Client: How does a binder grip a site that mixes exposed aromatic rings, small polar groups and charges of both signs? My target is a C40 family peptidase from Vibrionaceae.

Target sequence: MISFAKQYLGTRYVWGGITPKGFDCSGFIQYVYKHFDIYIPRTTASYTQLFDKSIPLKKAKVGDLIIFTGTNLKIRKPGHAGIITEVKPGILKFIHSSSSKKHFGVTETSYYQSGYPKRFLTVIQMPNPSKREP

Starting minibinder: SRIYSLFSESPEEERNMRAFFERRMRATGLSLDEVFRRFLAGEPVQNPADPDGIFGDDDVQALARRVKRKAAQ

Folding the sequences together gives this model.
């Protein structure tokens, strides 16, 4: 899964984008998991449907979905997400399509060195994919 | 409508915005202006097949920033 997702590093941000021509946040998430026959809702607002699979951050594994609020920290609803690419003591990385000016498009972010800890909502335990890479 | 041409930054974005807002107009019976206003405000746009309530969504905020930027030009 992760090596497939990393093939799209540097893909531009496109509002409403759901293909490698350009992705928005949830369009990228959906595209990656769909390749492994895993359903993800189209919008981050609908990620509440996944909350029965929530796990603590300390139990997160590579391939799990990490969910954040939007930029208004007082609204504790899904507004952004990524796919966890690395988990080690003191290290968490995730891949996502960002609309930020600094990282416009698909990028990998180091969680503890970013503003994302303040926006953390949950981690969703995702199925282990059995598909080989294309 | 002027919304799609004013705020899209490519033909691909224009198609995506049009499809997104037209689907919601059909589901709700609301005008484009009202659907667009609710979307930018993070208000629910009722659609049973596509859950509403994109509150604080980063993609909504990206469009809102674009709207503000275009209004300053």
């Amino acid at each position: 899964m992760i090596s497939f997702a990393k093939q799209y590093l540097g893909t531009r941000y496109v509002w409403g984008g759901i293909t490698p021509k350009g992705f928005d946040c949830s369009g990228f998430i959906q595209y990656v998991y769909k390749h492994f026959d895993i359903y993800i809702p189209r919008t981050t607002a609908s990620y509440t449907q996944l909350f029965d699979k929530s796990i603590p951050l300390k139990k997160a594994k590579v391939g799990d979905l990490i969910i954040f609020t939007g930029t208004n920290l007082k609204i504790r609803k899904p507004g952004h997400a990524g796919i966890i690419t690395e988990v080690k003591p003191g290290i968490l990385k995730f891949i996502h399509s960002s609309s930020s000016k600094k990282h416009f498009g698909v990028t990998e972010t180091s969680y503890y060195q970013s503003g994302y800890p303040k926006r953390f909502l949950t981690v969703i335990q995702m199925p282990n994919p059995s598909k080989r890479e294309p | 409508s002027r919304i799609y041409s004013l705020f899209s930054e490519s033909p691909e974005e224009e198609r995506n915005m049009r499809a997104f807002f037209e689907r919601r107009m059909r589901a709700t019976g609301l005008s484009l202006d009202e659907v667009f206003r609710r979307f930018l405000a993070g208000e629910p746009v009722q659609n049973p097949a596509d859950p509403d309530g994109i509150f604080g969504d980063d993609d909504v905020q990206a469009l809102a920033r674009r709207v503000k930027r275009k209004a300053a030009q």

Consultant: It must cover greasy surfaces while finding partners for the polar groups it buries. All structures and binding effects here are computed, and none is measured.

Client: The starting design is our baseline. Binder F21, in helix 2, only grazes target W15. What does F21->Y do to the strength of the complex?

Consultant: It is predicted to weaken it greatly, leaving no reliable pose. The added hydroxyl may be costly to bury, but so faint a contact explains little.

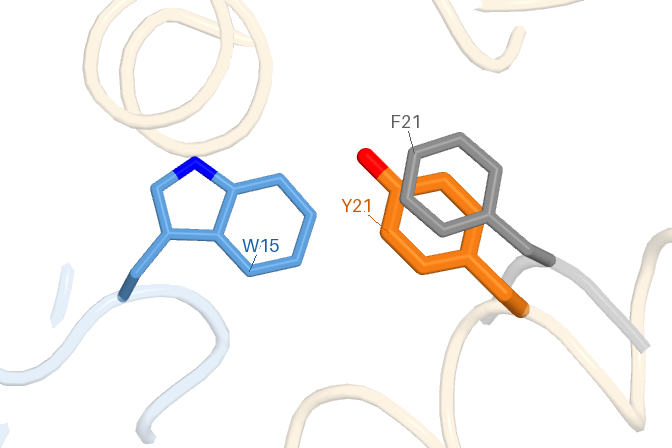
F21->Y on the earlier pose near target W15, with the old side chain gray, the new orange and target residues blue. In every panel, a dashed line is a polar contact in that particular model; the description keeps to bonds found in a majority of the models.

Client: Binder D58, in helix 4, hydrogen-bonds to target G79 and H80 and forms a salt bridge with R119. Is the effect of D58->Y on affinity positive, negative or null?

Consultant: Negative, as modelled, with the placement uncertain. Losing the carboxylate probably costs polar contacts.

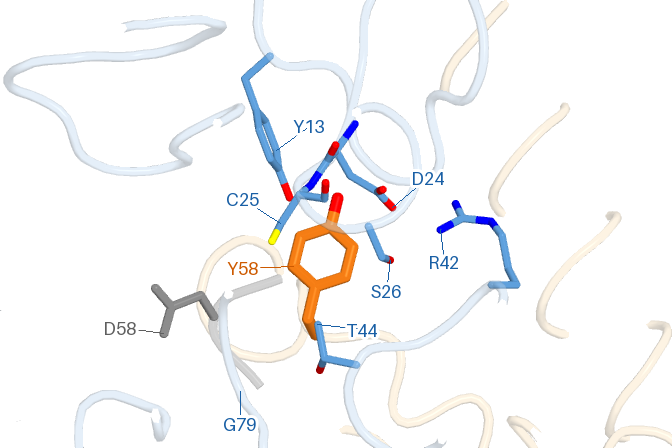
D58->Y on the earlier pose, near target C25, T44 and G79.

Client: Binder M17, in helix 2, rests against target W15. I need to at least match the baseline. Does M17->K clear that bar?

Consultant: No, it is predicted to fall far short, without a convincing fit. A charged tip likely suits this nonpolar contact poorly.

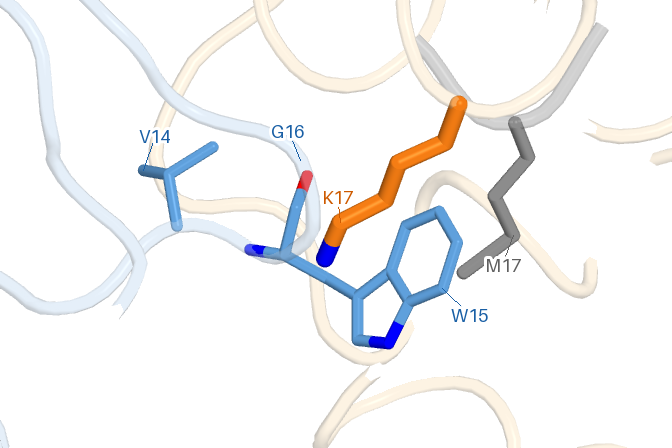
M17->K on the earlier pose, beside target W15.

Client: Binder E12 pairs with target R12 and touches V14. Where does E12->D/M17->K/F21->I stand, given that it also alters two neighbours of target W15?

Consultant: Far behind the baseline in predicted binding, with no dependable pose. M17->K could suffice to explain that, so the others cannot be judged.

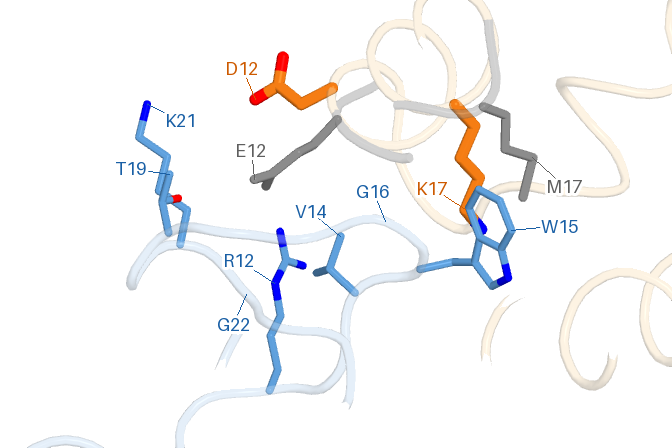
E12->D/M17->K on the earlier pose, near target R12, V14 and W15.

Client: How does D58->F, replacing the partner of target H80 and R119 again, affect recognition?

Consultant: Predicted recognition suffers badly, and no clear pose emerges. Both rings lose here, suggesting a need for something small and polar.

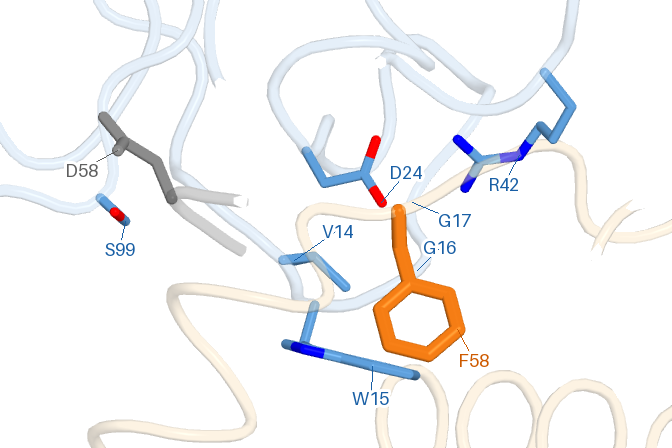
D58->F on the earlier pose, near target W15, D24 and S99.

Client: What would you expect from E12->H, at the salt bridge to target R12?

Consultant: Much weaker predicted binding, with the docking unresolved. Mostly neutral histidine probably cannot replace glutamate beside arginine.

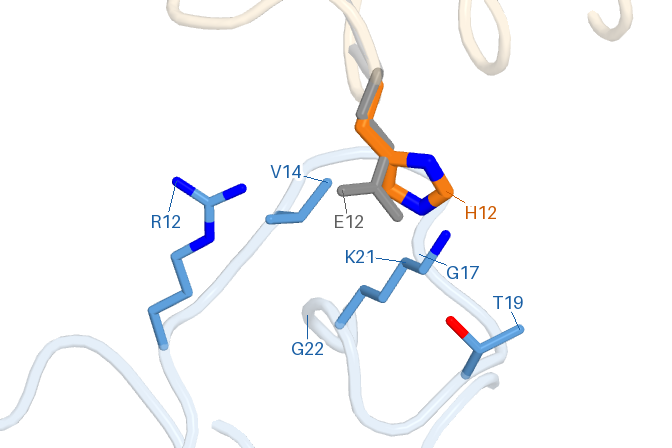
E12->H on the earlier pose, near target R12 and V14.

Client: Binder E13 and N16 hydrogen-bond to the backbone of target W15, while binder G53 has no lasting contact. What does E13->Y/N16->D/G53->R do to the complex?

Consultant: It weakens it sharply in the prediction, and no arrangement is convincing. Disturbed backbone bonds are a plausible cause, though no mutation is isolated.

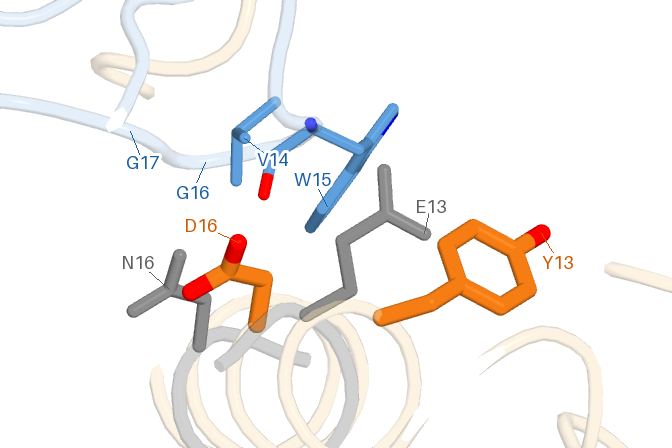
E13->Y/N16->D on the earlier pose, beside target V14, W15 and G16.

Client: Binder G56, in the loop before helix 4, brushes target G79. Is G56->S positive, negative or null for affinity?

Consultant: Positive, as computed, so this becomes the baseline. Serine packs against target T44, and binder F21 now settles against target W15. A small side chain may fill space that glycine leaves empty.

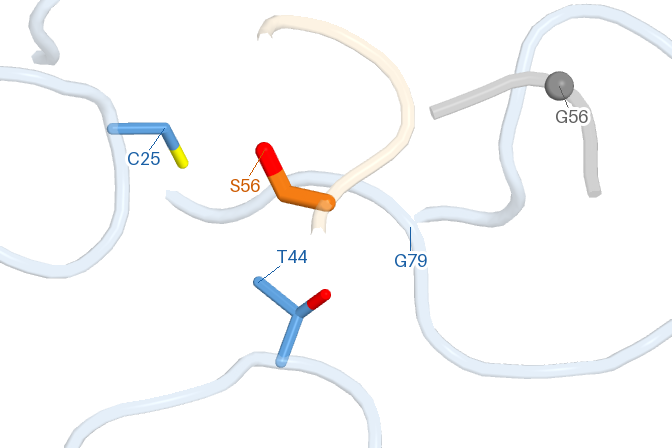
G56->S near target C25, T44 and G79, with the old binder laid onto the new pose.

Client: Binder N16, F21 and D59 all touch target W15, and D59 also bonds to target Y13 near the acidic D24. Does N16->D/F21->R/D59->N at least match the new baseline?

Consultant: No, predicted binding falls far short, with no trustworthy pose. New charges around the tryptophan may be responsible, but the three effects are inseparable.

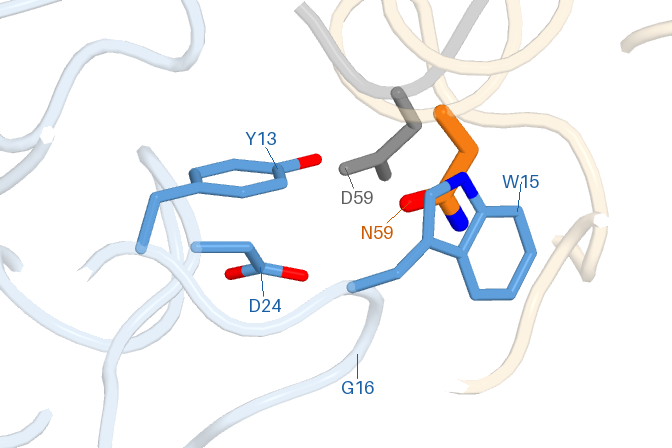
D59->N on the earlier pose, near target Y13, W15 and D24.

Client: Binder F20 and L63 lie against target W15, and binder F55 skims target T43, T44 and A45. Where does F20->I/F55->L/L63->R stand?

Consultant: Far behind the baseline, by prediction, and without a settled placement. Removing two rings while adding a charge plausibly spoils hydrophobic packing.

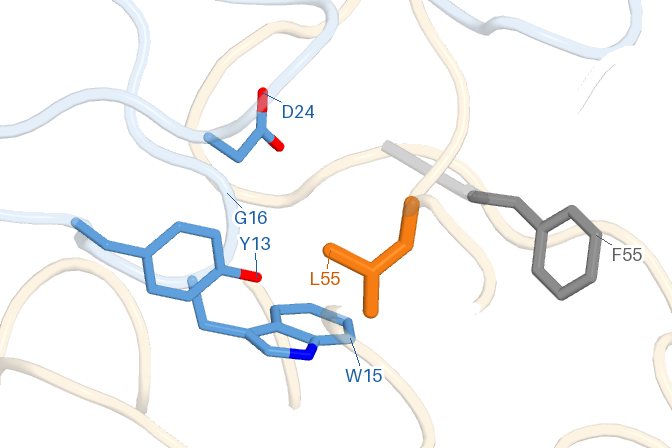
F55->L on the earlier pose, near target Y13, W15 and D24.

Client: Binder N16, M17 and F20 all meet target W15. How does N16->L/M17->E/F20->V affect recognition?

Consultant: Modelled recognition suffers severely, and the pose is uncertain. Together they probably dismantle the face of helix 2 that holds the tryptophan.

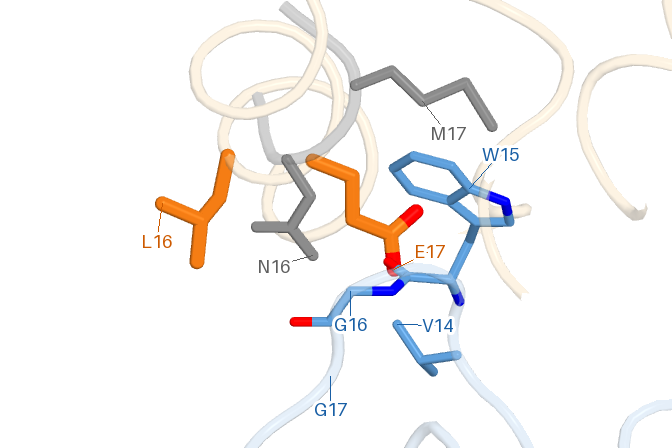
N16->L/M17->E on the earlier pose, beside target W15 and G16.

Client: Binder D59 bonds to target Y13 and W15 but sits near the like charge of target D24. What would you expect D59->H to do to binding?

Consultant: Probably weaken it, the prediction says. Histidine hydrogen-bonds to target D24, and binder D58 takes over the bond to target Y13, but binder L63 loses target W15 and binder D57 stops packing against target G79. The ring's bulk may outweigh the relief from repulsion.

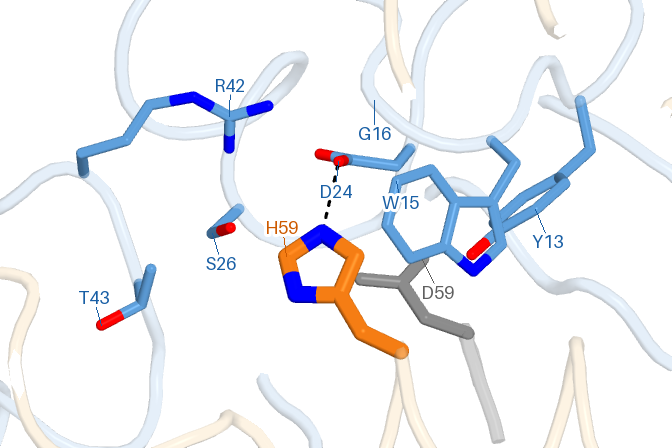
D59->H near target Y13, W15 and D24.

Client: Binder D52, in the loop, hardly reaches target T43. What does D52->N do to the complex?

Consultant: It is predicted to weaken it. Asparagine makes no persistent contact, while binder F21 and I54 lose their packing against target W15 and R42, respectively. The cause may be indirect, through loop shape.

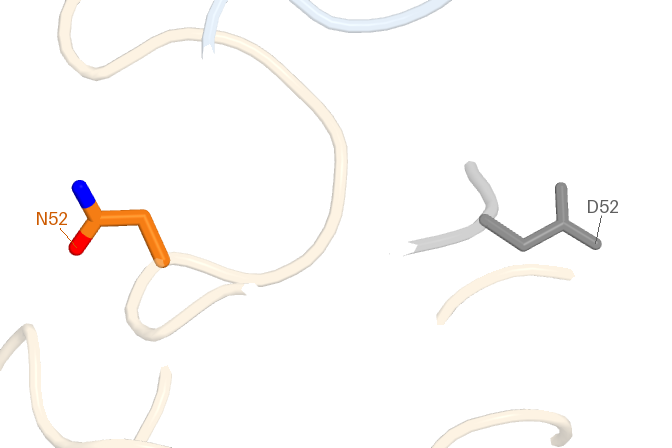
D52->N, with no target residue close enough to draw.

Client: Binder I54 touches target W15 and R42, binder D57 bonds to target T71 and G79, and binder D59 to target Y13 and W15. Is I54->E/D57->E/D59->E positive, negative or null?

Consultant: Negative for predicted affinity, and the binder docks differently. Its E54 pairs with target R119, its E57 bonds to target S26 and T44 near D24, and its E59 reaches target T71. These bonds may not repay the burial and crowding of charges.

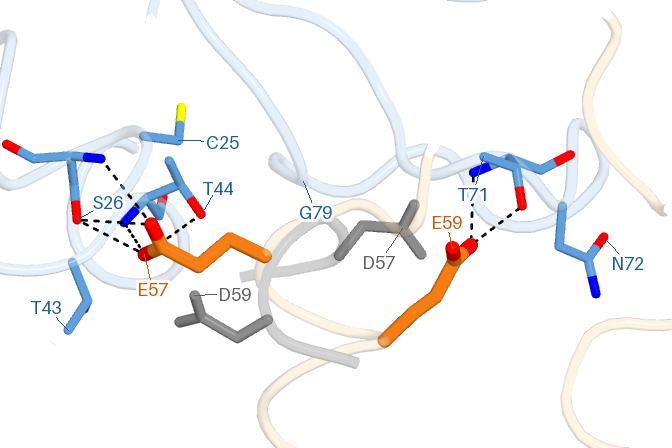
D57->E/D59->E near target S26, T44, T71 and G79.

Client: F20->Y/I54->P/D59->S changes three residues touching target W15, including the acid near target D24. Does it reach the baseline's standard?

Consultant: Yes, it far surpasses it in predicted binding and becomes the baseline. Binder Y20 and S59 still contact target W15, while the proline merely grazes target T43. Binder F55 gains backbone hydrogen bonds to target S26 and T44 and packs against R42. Proline may brace the loop, and serine may remove repulsion without histidine's bulk, but no single mutation can take the credit.

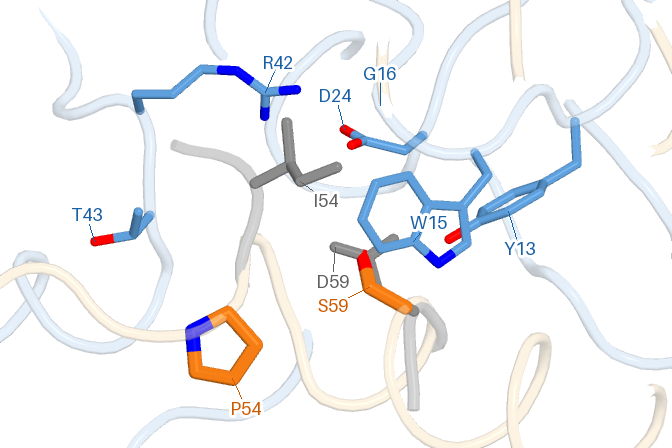
I54->P/D59->S near target W15, D24, R42 and T43.

Client: Binder N16 bonds to the backbone of target W15 and touches target G16. Where does N16->L stand against this baseline?

Consultant: Far behind in predicted binding, with no credible pose. Leucine is similar in size but its side chain cannot hydrogen-bond, suggesting that this bond matters.

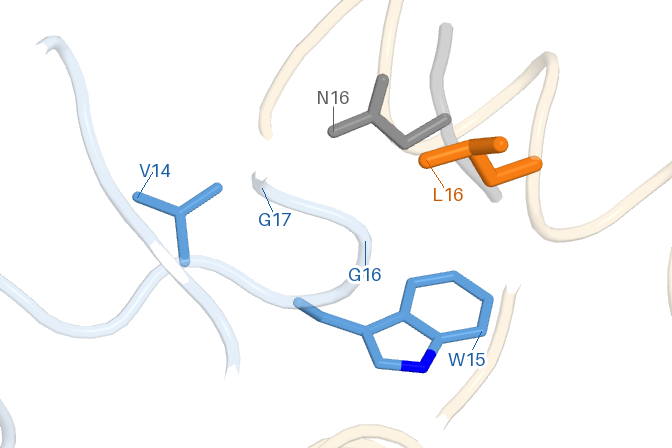
N16->L beside target W15 and G16.

Client: Which design is best overall?

Consultant: The one carrying F20->Y/I54->P/G56->S/D59->S. It has a confidently modelled interface and is predicted to bind far better than the start.

Its sequence: SRIYSLFSESPEEERNMRAYFERRMRATGLSLDEVFRRFLAGEPVQNPADPDGPFSDDSVQALARRVKRKAAQ

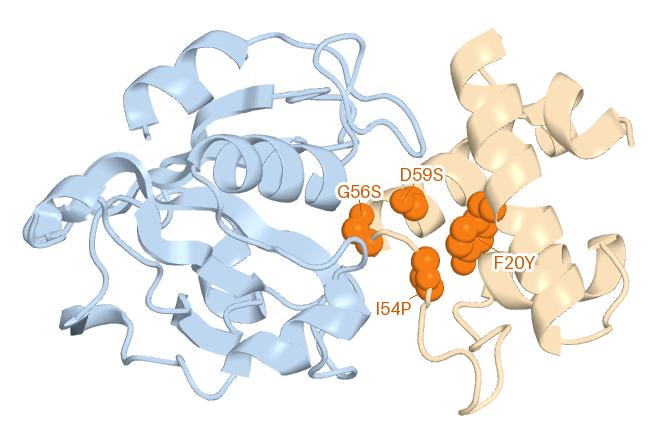
The whole complex, with the target pale blue, the binder pale orange and side chains changed from the start as orange spheres.

Client: What does this target want from a binder?

Consultant: The predictions favor enclosing target W15 with largely nonpolar side chains, here binder M17, Y20, F39 and F55, while binder E13 and N16 hydrogen-bond to its backbone. In helix 4, they favor short acids, with binder D57 engaging target T71 and G79, and binder D58 engaging target H80 and S99.

Elsewhere on the binder, they favor keeping E12, F21 and D52, placing serine at 56 against target T44, and taking Y20, P54 and S59 as a set. They argue against charge at 17, leucine at 16, aromatic rings at 58, histidine at 59, and glutamates together at 54, 57 and 59.